Designing a minibinder against a CHRD domain

A site made of β-strands and loops poses a double chemical problem. Its exposed backbone amides and carbonyls need well-aligned hydrogen-bond partners to replace water, while its nonpolar side chains need cover of a matching shape. Here the site belongs to a CHRD domain-containing protein from Nitrososphaerota, and the sequence shown may be just one domain of it.

Target sequence: MLSQACQAKLSPPVSTPATGIAKFNVNPNGNIAYEIDGKNIKGIIGAHISLQNGTDLAQVFNPYVEINGKPEIPTGQVNGQISKGVITVNDLSGPVSGKNVTDLITLMKNNSAYVVVRTQAHENGEIQGVITPSNASAKQPI

Starting binder, 70 residues: DKVTLSLRNDGDTALYIIIDADTGFEYFVATLPPGATVRLYNLPPVPRPEATVIDEDGEERVEPLEAEPQ

Backbone model:
């Protein structure tokens, strides 16, 4: 049975109260709809899909803040939606850059891709988890 | 489909600013100096973004923000 839905249950490899979940669904056009939610997180600087060794595959949240043209990262508390959107070829990086979304989908279905949510306190990841096939689905944001 | 939010402190005093939307995510929490502009880039399409503004007297107001397409 083939599923077009995947998810990652996000938990800390470090001792923090943060938790989350990421849900993915392949759209009819072949792109990947996603939603990432979290609880008890502070200071998020970004989120991405990576290989186990940390190599980036796609960005799913890459905020940038400036005050009078100078970079800042003053994000606050999160108990809700971290990010929602659609992954297209333009979001791919690293070994899948310049390829197609199908290569990323294959990695996700083979439990070879991880979601990582980074914070100021934990720049290598406050919560993370392996992406696996599932019955859960993300709704297309548009 | 990324959006930008921005806010300028047009006053003479510092303002404490919280920028959020109906997502449960505080995208910006800091003091904004007089005359300063904050810009938040690369946000997902957020619903009804707004700023909670607290002045030096502790008076609070809520300002809707315009999400600008990137």
């Amino acid at each position: 049975m083939l599923s077009q839905a995947c998810q990652a249950k996000l938990s800390p490899p470090v001792s923090t109260p943060a938790t989350g979940i990421a849900k993915f669904n392949v759209n009819p056009n072949g792109n990947i709809a996603y939603e990432i939610d979290g609880k008890n997180i502070k200071g998020i600087i970004g989120a991405h899909i990576s290989l186990q060794n940390g190599t980036d595959l796609a960005q799913v949240f890459n905020p940038y803040v400036e005050i009078n043209g100078k970079p800042e990262i003053p994000t606050g508390q999160v108990n809700g939606q971290i990010s929602k959107g659609v992954i297209t070829v333009n979001d791919l990086s690293g070994p899948v850059s310049g390829k197609n979304v199908t290569d990323l989908i294959t990695l996700m279905k083979n439990n070879s891709a991880y979601v990582v949510v980074r914070t100021q306190a934990h720049e290598n990841g406050e919560i993370q988890g392996v992406i696996t096939p599932s019955n859960a689905s993300a709704k297309q944001p548009i | 489909d990324k959006v930008t939010l921005s806010l300028r402190n047009d006053g003479d005093t510092a303002l404490y600013i919280i920028i959020d939307a109906d997502t449960g995510f505080e995208y910006f929490v800091a003091t904004l100096p007089p005359g300063a502009t904050v810009r938040l880039y690369n946000l997902p399409p957020v619903p009804r973004p707004e700023a909670t503004v607290i002045d030096e007297d502790g008076e609070e107001r809520v300002e809707p923000l315009e999400a600008e397409p990137q």

All structures and binding outcomes below come from computational prediction, not from measurement.

At the start, the binder's loop from Thr23 to Glu26 makes backbone hydrogen bonds with target Gln81, Asn79, Gln77 and Gly76, and sets Phe25 among nonpolar side chains. The binder's fourth strand pairs with the target from Tyr64 to Asn68, while Phe28 on its third strand covers target Val65, Ile67 and Pro74. Each design adds mutations to the working design, the best binder so far, and is compared with it.

Design 1. If the binder is given Phe28Met, Val38Phe and Tyr41Val, it is predicted to bind much less strongly. No reliable pose emerges. All the mutations alter strand residues that touch the target: Phe28 and Val38 share target Ile67, and Tyr41 lies against target Tyr64 and Glu66. Removing two rings and adding another plausibly spoils the fit. The starting binder remains the working design.

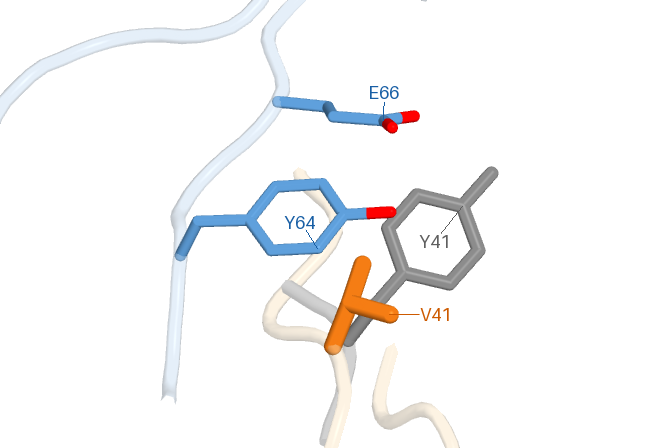
Tyr41Val beside target Tyr64 and Glu66, with the old side chain in gray, the new one in orange and target residues in blue. In every panel, a dashed line is a polar contact in that particular model; the text counts only contacts that most of the models share.

Design 2. With Phe25Arg, Tyr41Val and Pro44Leu, predicted affinity worsens sharply. The binder cannot be placed with confidence. Phe25 normally sits among target Ile44, Phe61, Thr75, Val78 and Ile82, mostly nonpolar surroundings where a charged arginine is likely to be costly. The Tyr41 ring is gone too, as is Pro44, which touched target Phe61, so the blame cannot be divided. The mutations are dropped.

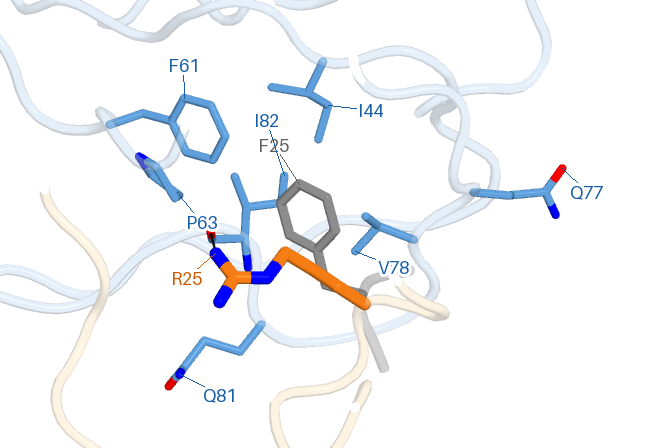
Phe25Arg with target Ile44, Phe61, Val78 and Ile82.

Design 3. The computed binding verdict on Val29Phe, Ala30Gly and Gly35Ser is an improvement. Val29 had a backbone hydrogen bond to target Pro74; Phe29 bonds to Thr75 instead and rests against Thr75 and Gly76. Gly30 gives up alanine's contact with target Pro74, and Ser35, like the glycine before it, only grazes target Asn68. Binder Leu32 gains contact with target Ile67, while Glu26 loses some of its hold on target Gly76 and Gln77. The third strand seems to settle differently, though no single mutation can take the credit. This becomes the working design.

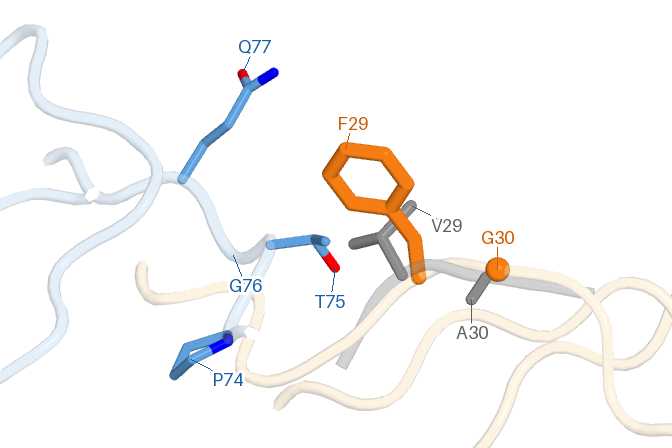
Val29Phe and Ala30Gly along target Pro74, Thr75, Gly76 and Gln77.

Design 4. I'd call Asn42Glu with Leu43Tyr a heavy loser for predicted binding. The model finds no convincing arrangement. In the working design, Asn42 hydrogen-bonds to the backbone of target Asn62 and Leu43 leans on target Phe61. Glutamate lacks asparagine's hydrogen-bond donor, and tyrosine may be too bulky for this loop. Neither is kept.

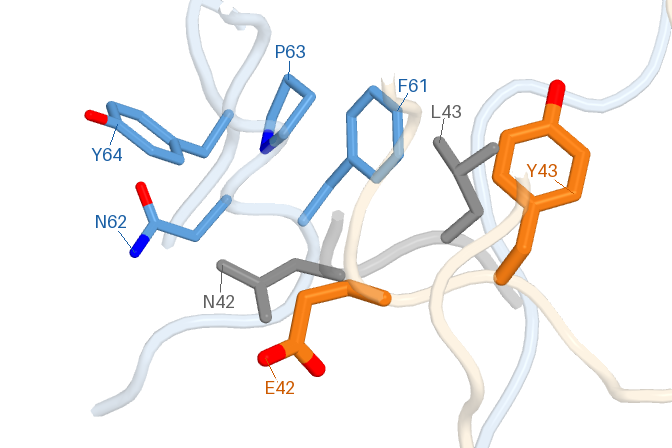
Asn42Glu and Leu43Tyr, laid onto the earlier pose near target Phe61 and Asn62.

Design 5. For Glu26Asp, Leu32Phe and Leu43Ile, predicted binding is far lower. Asp26 loses the backbone pairing with target Gln77, Phe32 no longer holds target Ile67, and Ile43 leaves target Phe61. Binder Thr23 also loses its bond to target Gln81. New contacts, including one from binder Tyr27 to target Phe61, do not compensate. Even swaps that keep charge or nonpolar character can apparently disturb the fit, and these are discarded.

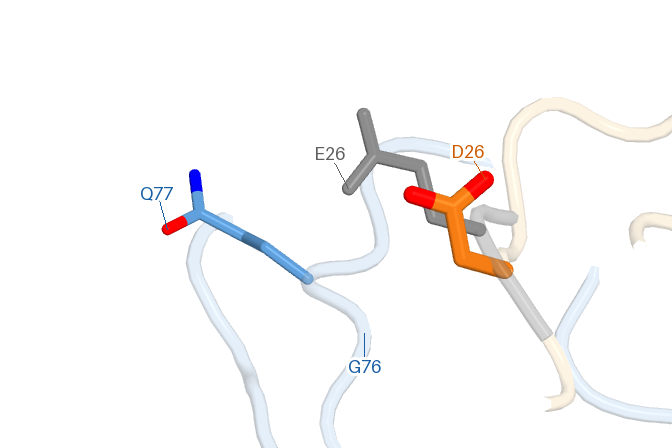
Glu26Asp beside target Gly76 and Gln77.

Design 6. If the binder takes Phe25Tyr, Arg39Lys and Asn42His, it is expected to bind about as strongly. Tyr25 keeps target Phe61, Val78 and Ile82 but releases Ile44 and Gly76. Lys39 preserves the pairing with target Glu66, which uses only backbone atoms. His42 rests against target Asn62 where asparagine made a hydrogen bond. These mutations appear tolerable together, but with no gain the working design stays.

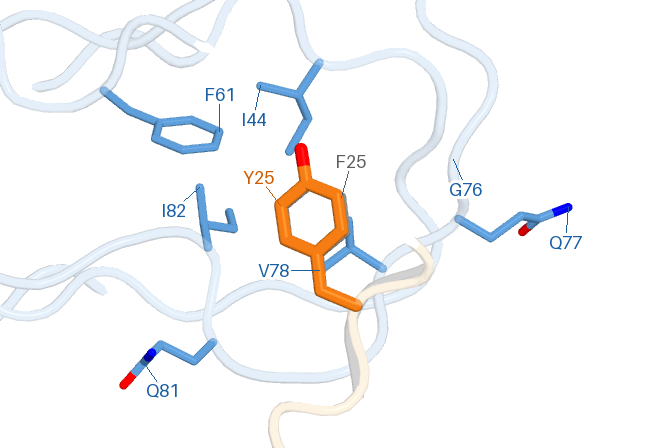
Phe25Tyr with target Ile44, Phe61, Val78 and Ile82.

Design 7. With Phe29Met, Val38Glu and Arg39Asn, modelled affinity falls steeply. No dependable pose remains. Val38Glu is a natural suspect, since it puts a carboxylate where valine met target Ile67. Asparagine also favors strands less than arginine does, which could weaken the pairing with target Glu66, and the Phe29 ring no longer covers target Thr75 and Gly76. None is carried forward.

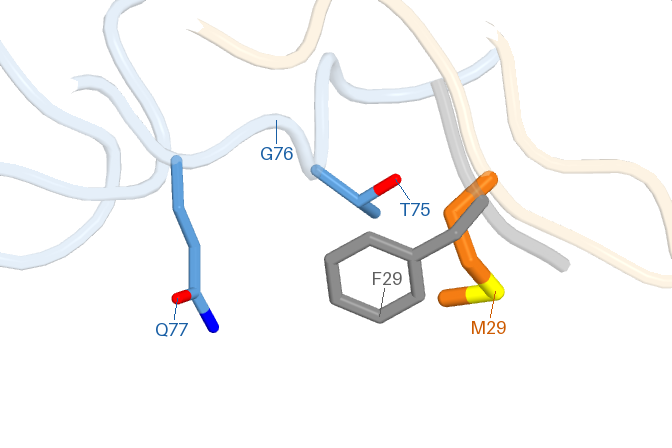
Phe29Met, laid onto the earlier pose near target Thr75, Gly76 and Gln77.

Design 8. The predicted verdict on Phe25Arg and Pro33Ser is much worse binding. Again arginine at 25 accompanies an unresolved pose. Pro33 only brushed target Ile67, so losing the ring that sat against target Phe61, Val78 and Ile82 is the likelier cause, although removing a proline could also loosen the binder's loop. Both mutations are set aside.

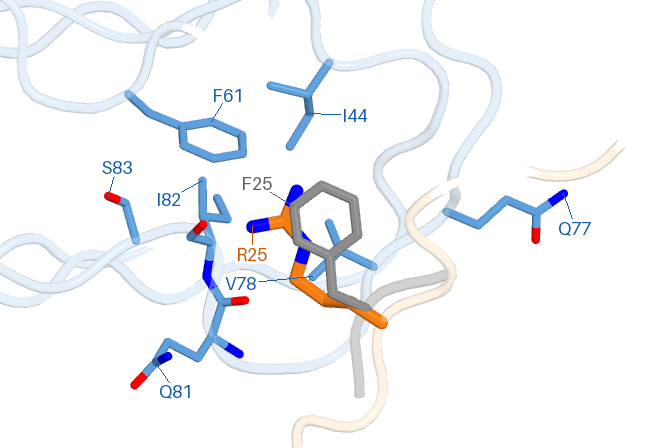
Phe25Arg, laid onto the earlier pose near target Phe61, Val78 and Ile82.

Design 9. I'd rate Tyr27Asn with Phe29Met a large loss in computed binding. Met29 keeps the backbone bond to target Thr75 but not the ring's contact with Thr75 and Gly76. Position 27 hardly meets the target as either residue, yet nearby Phe25 loses target Ile44 and Phe61. Tyr27 may therefore help position its neighbors. The working design is unchanged.

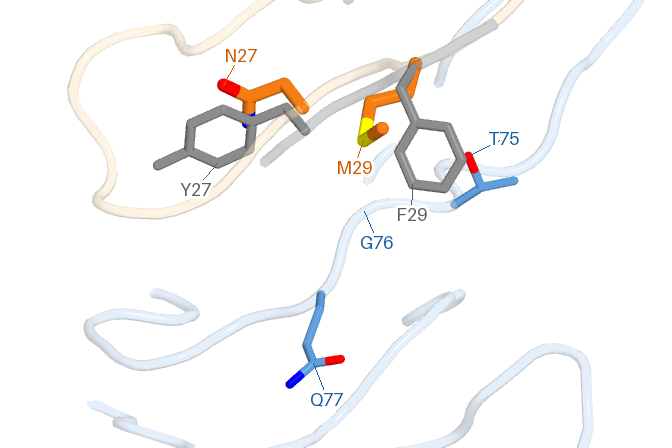
Phe29Met and Tyr27Asn near target Thr75, Gly76 and Gln77.

Design 10. For Phe29Val and Leu43Arg, expected binding is much lower. Val29 retains only the backbone bond to target Thr75, and Arg43 scarcely reaches target Phe61, which leucine covered. Binder Thr23 and Gly24 also lose their backbone bonds to target Gln81 and Asn79. Valine occupied position 29 in the starting binder, which makes the new charge at 43 the more suspicious change. Neither mutation stays.

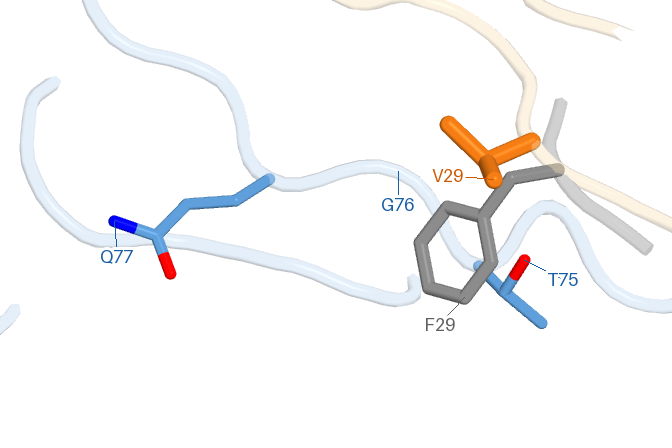
Phe29Val beside target Thr75, Gly76 and Gln77.

Design 11. If Glu26Leu and Thr37Gln are introduced, the binder is predicted to bind far less strongly. Its placement becomes uncertain. Glu26 and Thr37 bond through their backbones to target Gln77 and Asn68, respectively, and the new residues could in principle do the same, so the contacts do not explain the loss. The pair is dropped.

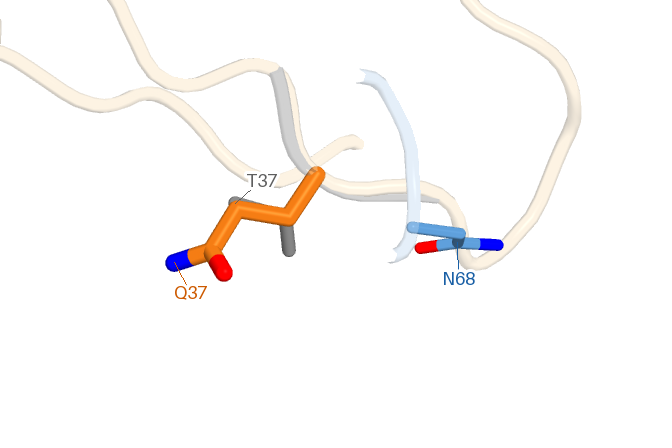
Thr37Gln, laid onto the earlier pose beside target Asn68.

Design 12. With Tyr27Ser, Leu32Phe and Ala36Leu, computed affinity worsens greatly. There is no trustworthy pose to inspect. Leu32 touched target Ile67, and Ala36 lay at the fringe of target Ile67 and Asn68, so enlarging both may crowd that spot. Serine also removes whatever support the Tyr27 ring provides. The working design stands.

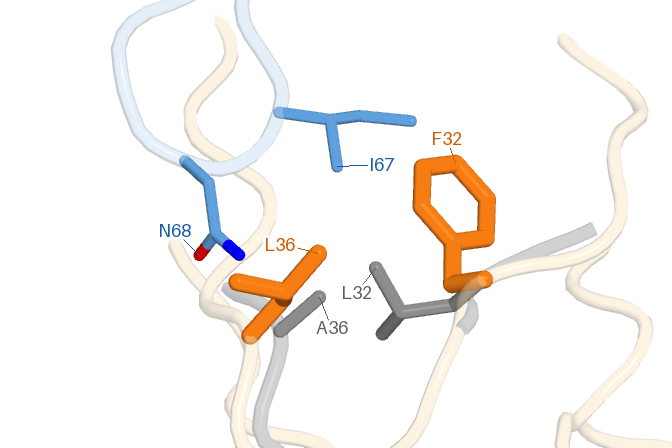
Leu32Phe and Ala36Leu, laid onto the earlier pose near target Ile67 and Asn68.

Design 13. The modelled verdict on Val38Ile and Leu40Ala is worse binding. Ile38 keeps target Ile67 and reaches Val65 as well, while position 40 only skims target Tyr64 and Val65 before and after. The contacts offer no clear reason for the decline, though shrinking Leu40 might leave a gap within the binder. The mutations are not kept.

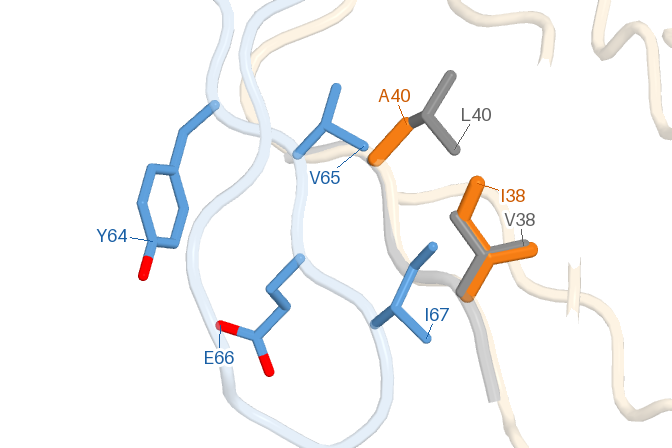
Val38Ile and Leu40Ala along target Tyr64, Val65, Glu66 and Ile67.

Design 14. I'd call Phe25Tyr with Phe29Asn a winner for predicted binding. Tyr25 holds target Phe61, Val78 and Ile82 while releasing Ile44 and Gly76. Asn29 gives up the bond to target Thr75 and only grazes Thr75 and Gly76. Binder Leu40 gains target Val65, and Pro44 leaves target Phe61, now lying against Lys84. With so much contact surrendered, the gain is hard to explain. Tyr25 also appears in design 6 without a gain, so Asn29 or the combination may matter. This is the new working design.

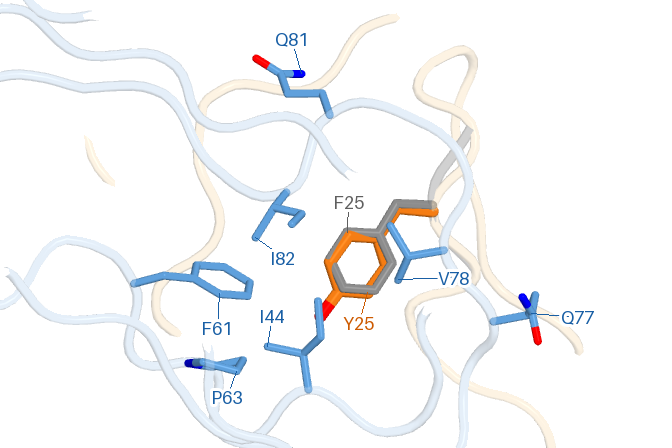
Phe25Tyr with target Ile44, Phe61, Pro63, Val78 and Ile82.

Design 15. For Tyr25Arg and Asn42Leu, predicted binding is far lower. As in each earlier design with Arg25, no firm pose is found, consistent with a need for an aromatic ring against target Phe61, Val78 and Ile82. Leucine's side chain also cannot replace Asn42's hydrogen bond to target Asn62. Both mutations are discarded.

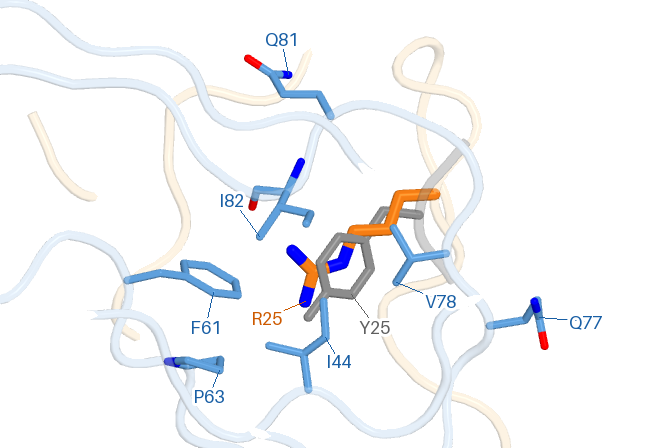
Tyr25Arg, laid onto the earlier pose near target Phe61, Val78 and Ile82.

Design 16. If the binder receives Asn29Lys and Ser35Gln, it is expected to bind about as strongly. Lys29 just brushes target Thr75, much as asparagine did, and Gln35 remains at the margin of target Asn68. Both positions probably face enough solvent to accept longer polar side chains. The working design keeps Asn29 and Ser35.

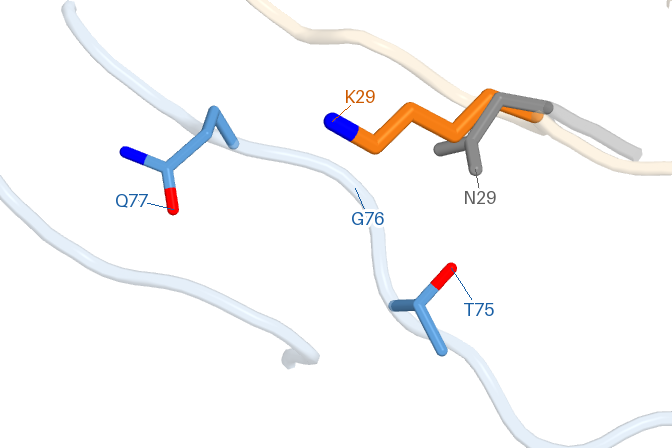
Asn29Lys beside target Thr75, Gly76 and Gln77.

Design 17. With Tyr25Phe and Pro44Lys, predicted affinity drops sharply. Phe25 regains target Ile44 but loses Ile82. Lys44 trades proline's contact with target Lys84 for a salt bridge to target Asp91, while binder Thr23 and Gly24 lose their bonds to target Gln81 and Asn79. Phenylalanine served at 25 in earlier working designs, so suspicion falls more on Pro44Lys. A new salt bridge need not repay lost backbone pairing, and neither mutation is retained.

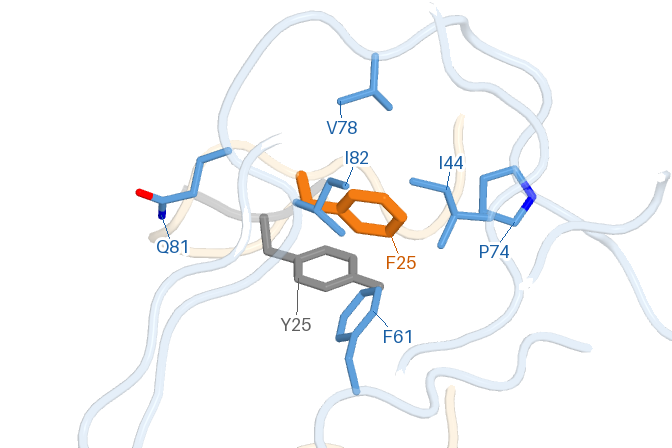
Tyr25Phe near target Ile44, Phe61, Val78 and Ile82, with the old binder laid onto the new pose.

Design 18. The computed verdict on Phe28Leu, Tyr41Val and Pro44Ala is much worse binding. Leu28 loses target Val65 and hardly reaches Ile67. Val41 still pairs with and touches target Tyr64, but lacks tyrosine's contact and hydrogen bond with Glu66. Ala44 leaves target Lys84, and the backbone bonds of binder Thr23 and Gly24 disappear. Smaller side chains seem to leave the site poorly covered, despite a new salt bridge from binder Arg39 to target Glu66. All are dropped.

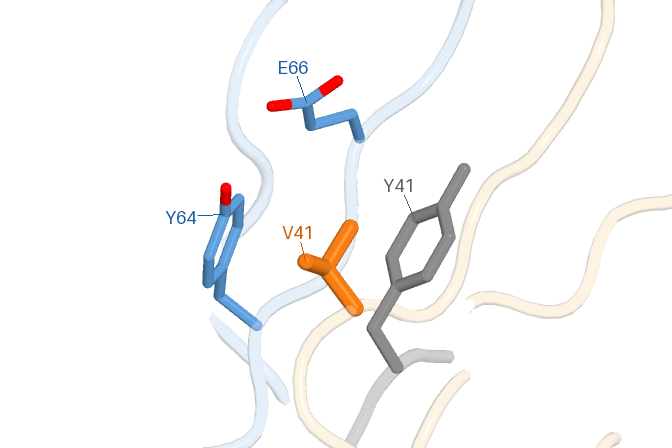
Tyr41Val beside target Tyr64 and Glu66.

Design 19. I'd count Glu26Ile with Pro44Ala a large loss for predicted binding. Ile26 keeps neither glutamate's contact with target Gly76 nor its backbone pairing with Gln77, and Ala44 has no lasting contact. Binder Thr23 and Gly24 again lose their backbone bonds, and Leu40 leaves target Val65. Branching at 26 or lost rigidity at 44 could each displace the loop. The working design is unchanged.

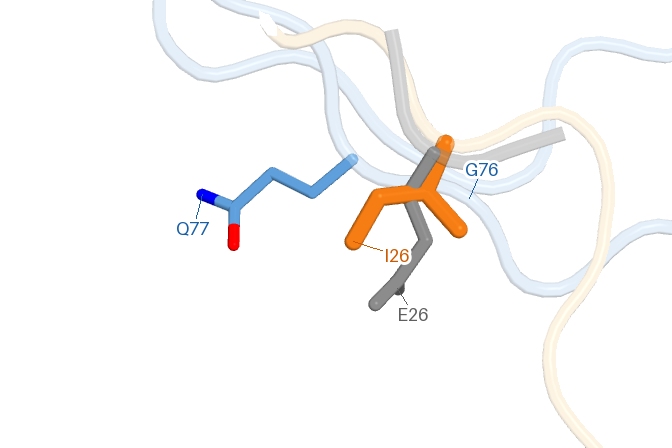
Glu26Ile beside target Gly76 and Gln77.

The best binder overall is design 14, which differs from the start by Phe25Tyr, Val29Asn, Ala30Gly and Gly35Ser. It is predicted to bind far better than the starting binder, with a confidently modelled interface.

Final sequence: DKVTLSLRNDGDTALYIIIDADTGYEYFNGTLPPSATVRLYNLPPVPRPEATVIDEDGEERVEPLEAEPQ

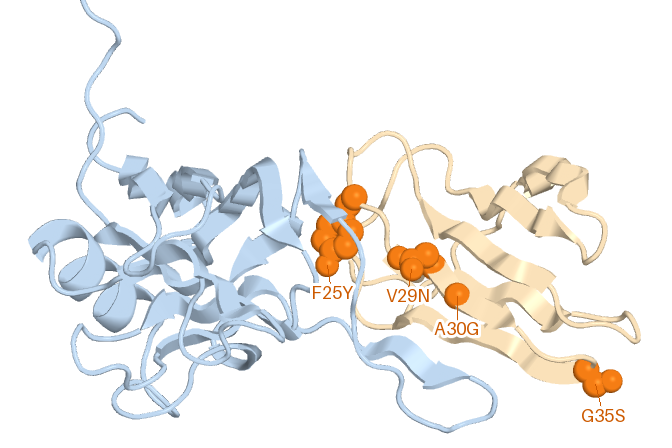
The final complex, with the target in pale blue, the binder in pale orange and side chains that differ from the start as orange spheres.

Against this target, the predictions favor two stretches of backbone pairing. Binder Thr23, Gly24 and Glu26 meet target Gln81, Asn79 and Gln77, while binder Thr37, Arg39 and Tyr41 meet target Asn68, Glu66 and Tyr64. Every design that loses the Thr23 bond fares far worse, whatever it gains elsewhere.

Around this framework they favor aromatic rings: tyrosine or phenylalanine at 25 against target Phe61, Val78 and Ile82, phenylalanine at 28 over target Val65 and Ile67, and tyrosine at 41 along target Tyr64 and Glu66. Modest nonpolar side chains at Leu32, Val38 and Leu40 complete the cover of target Ile67 and Val65. Binder position 42 suits asparagine or histidine facing target Asn62, and positions 29 and 35 accept polar residues.

The predictions disfavor arginine at 25, smaller residues at 27, 28, 40 and 41, phenylalanine at 32, a charge or ring at 38, and the replacements tried for Glu26, Leu43 and Pro44. Because every mutation is tested alongside others, these preferences are inferences, firmest where the same result recurs with different partners.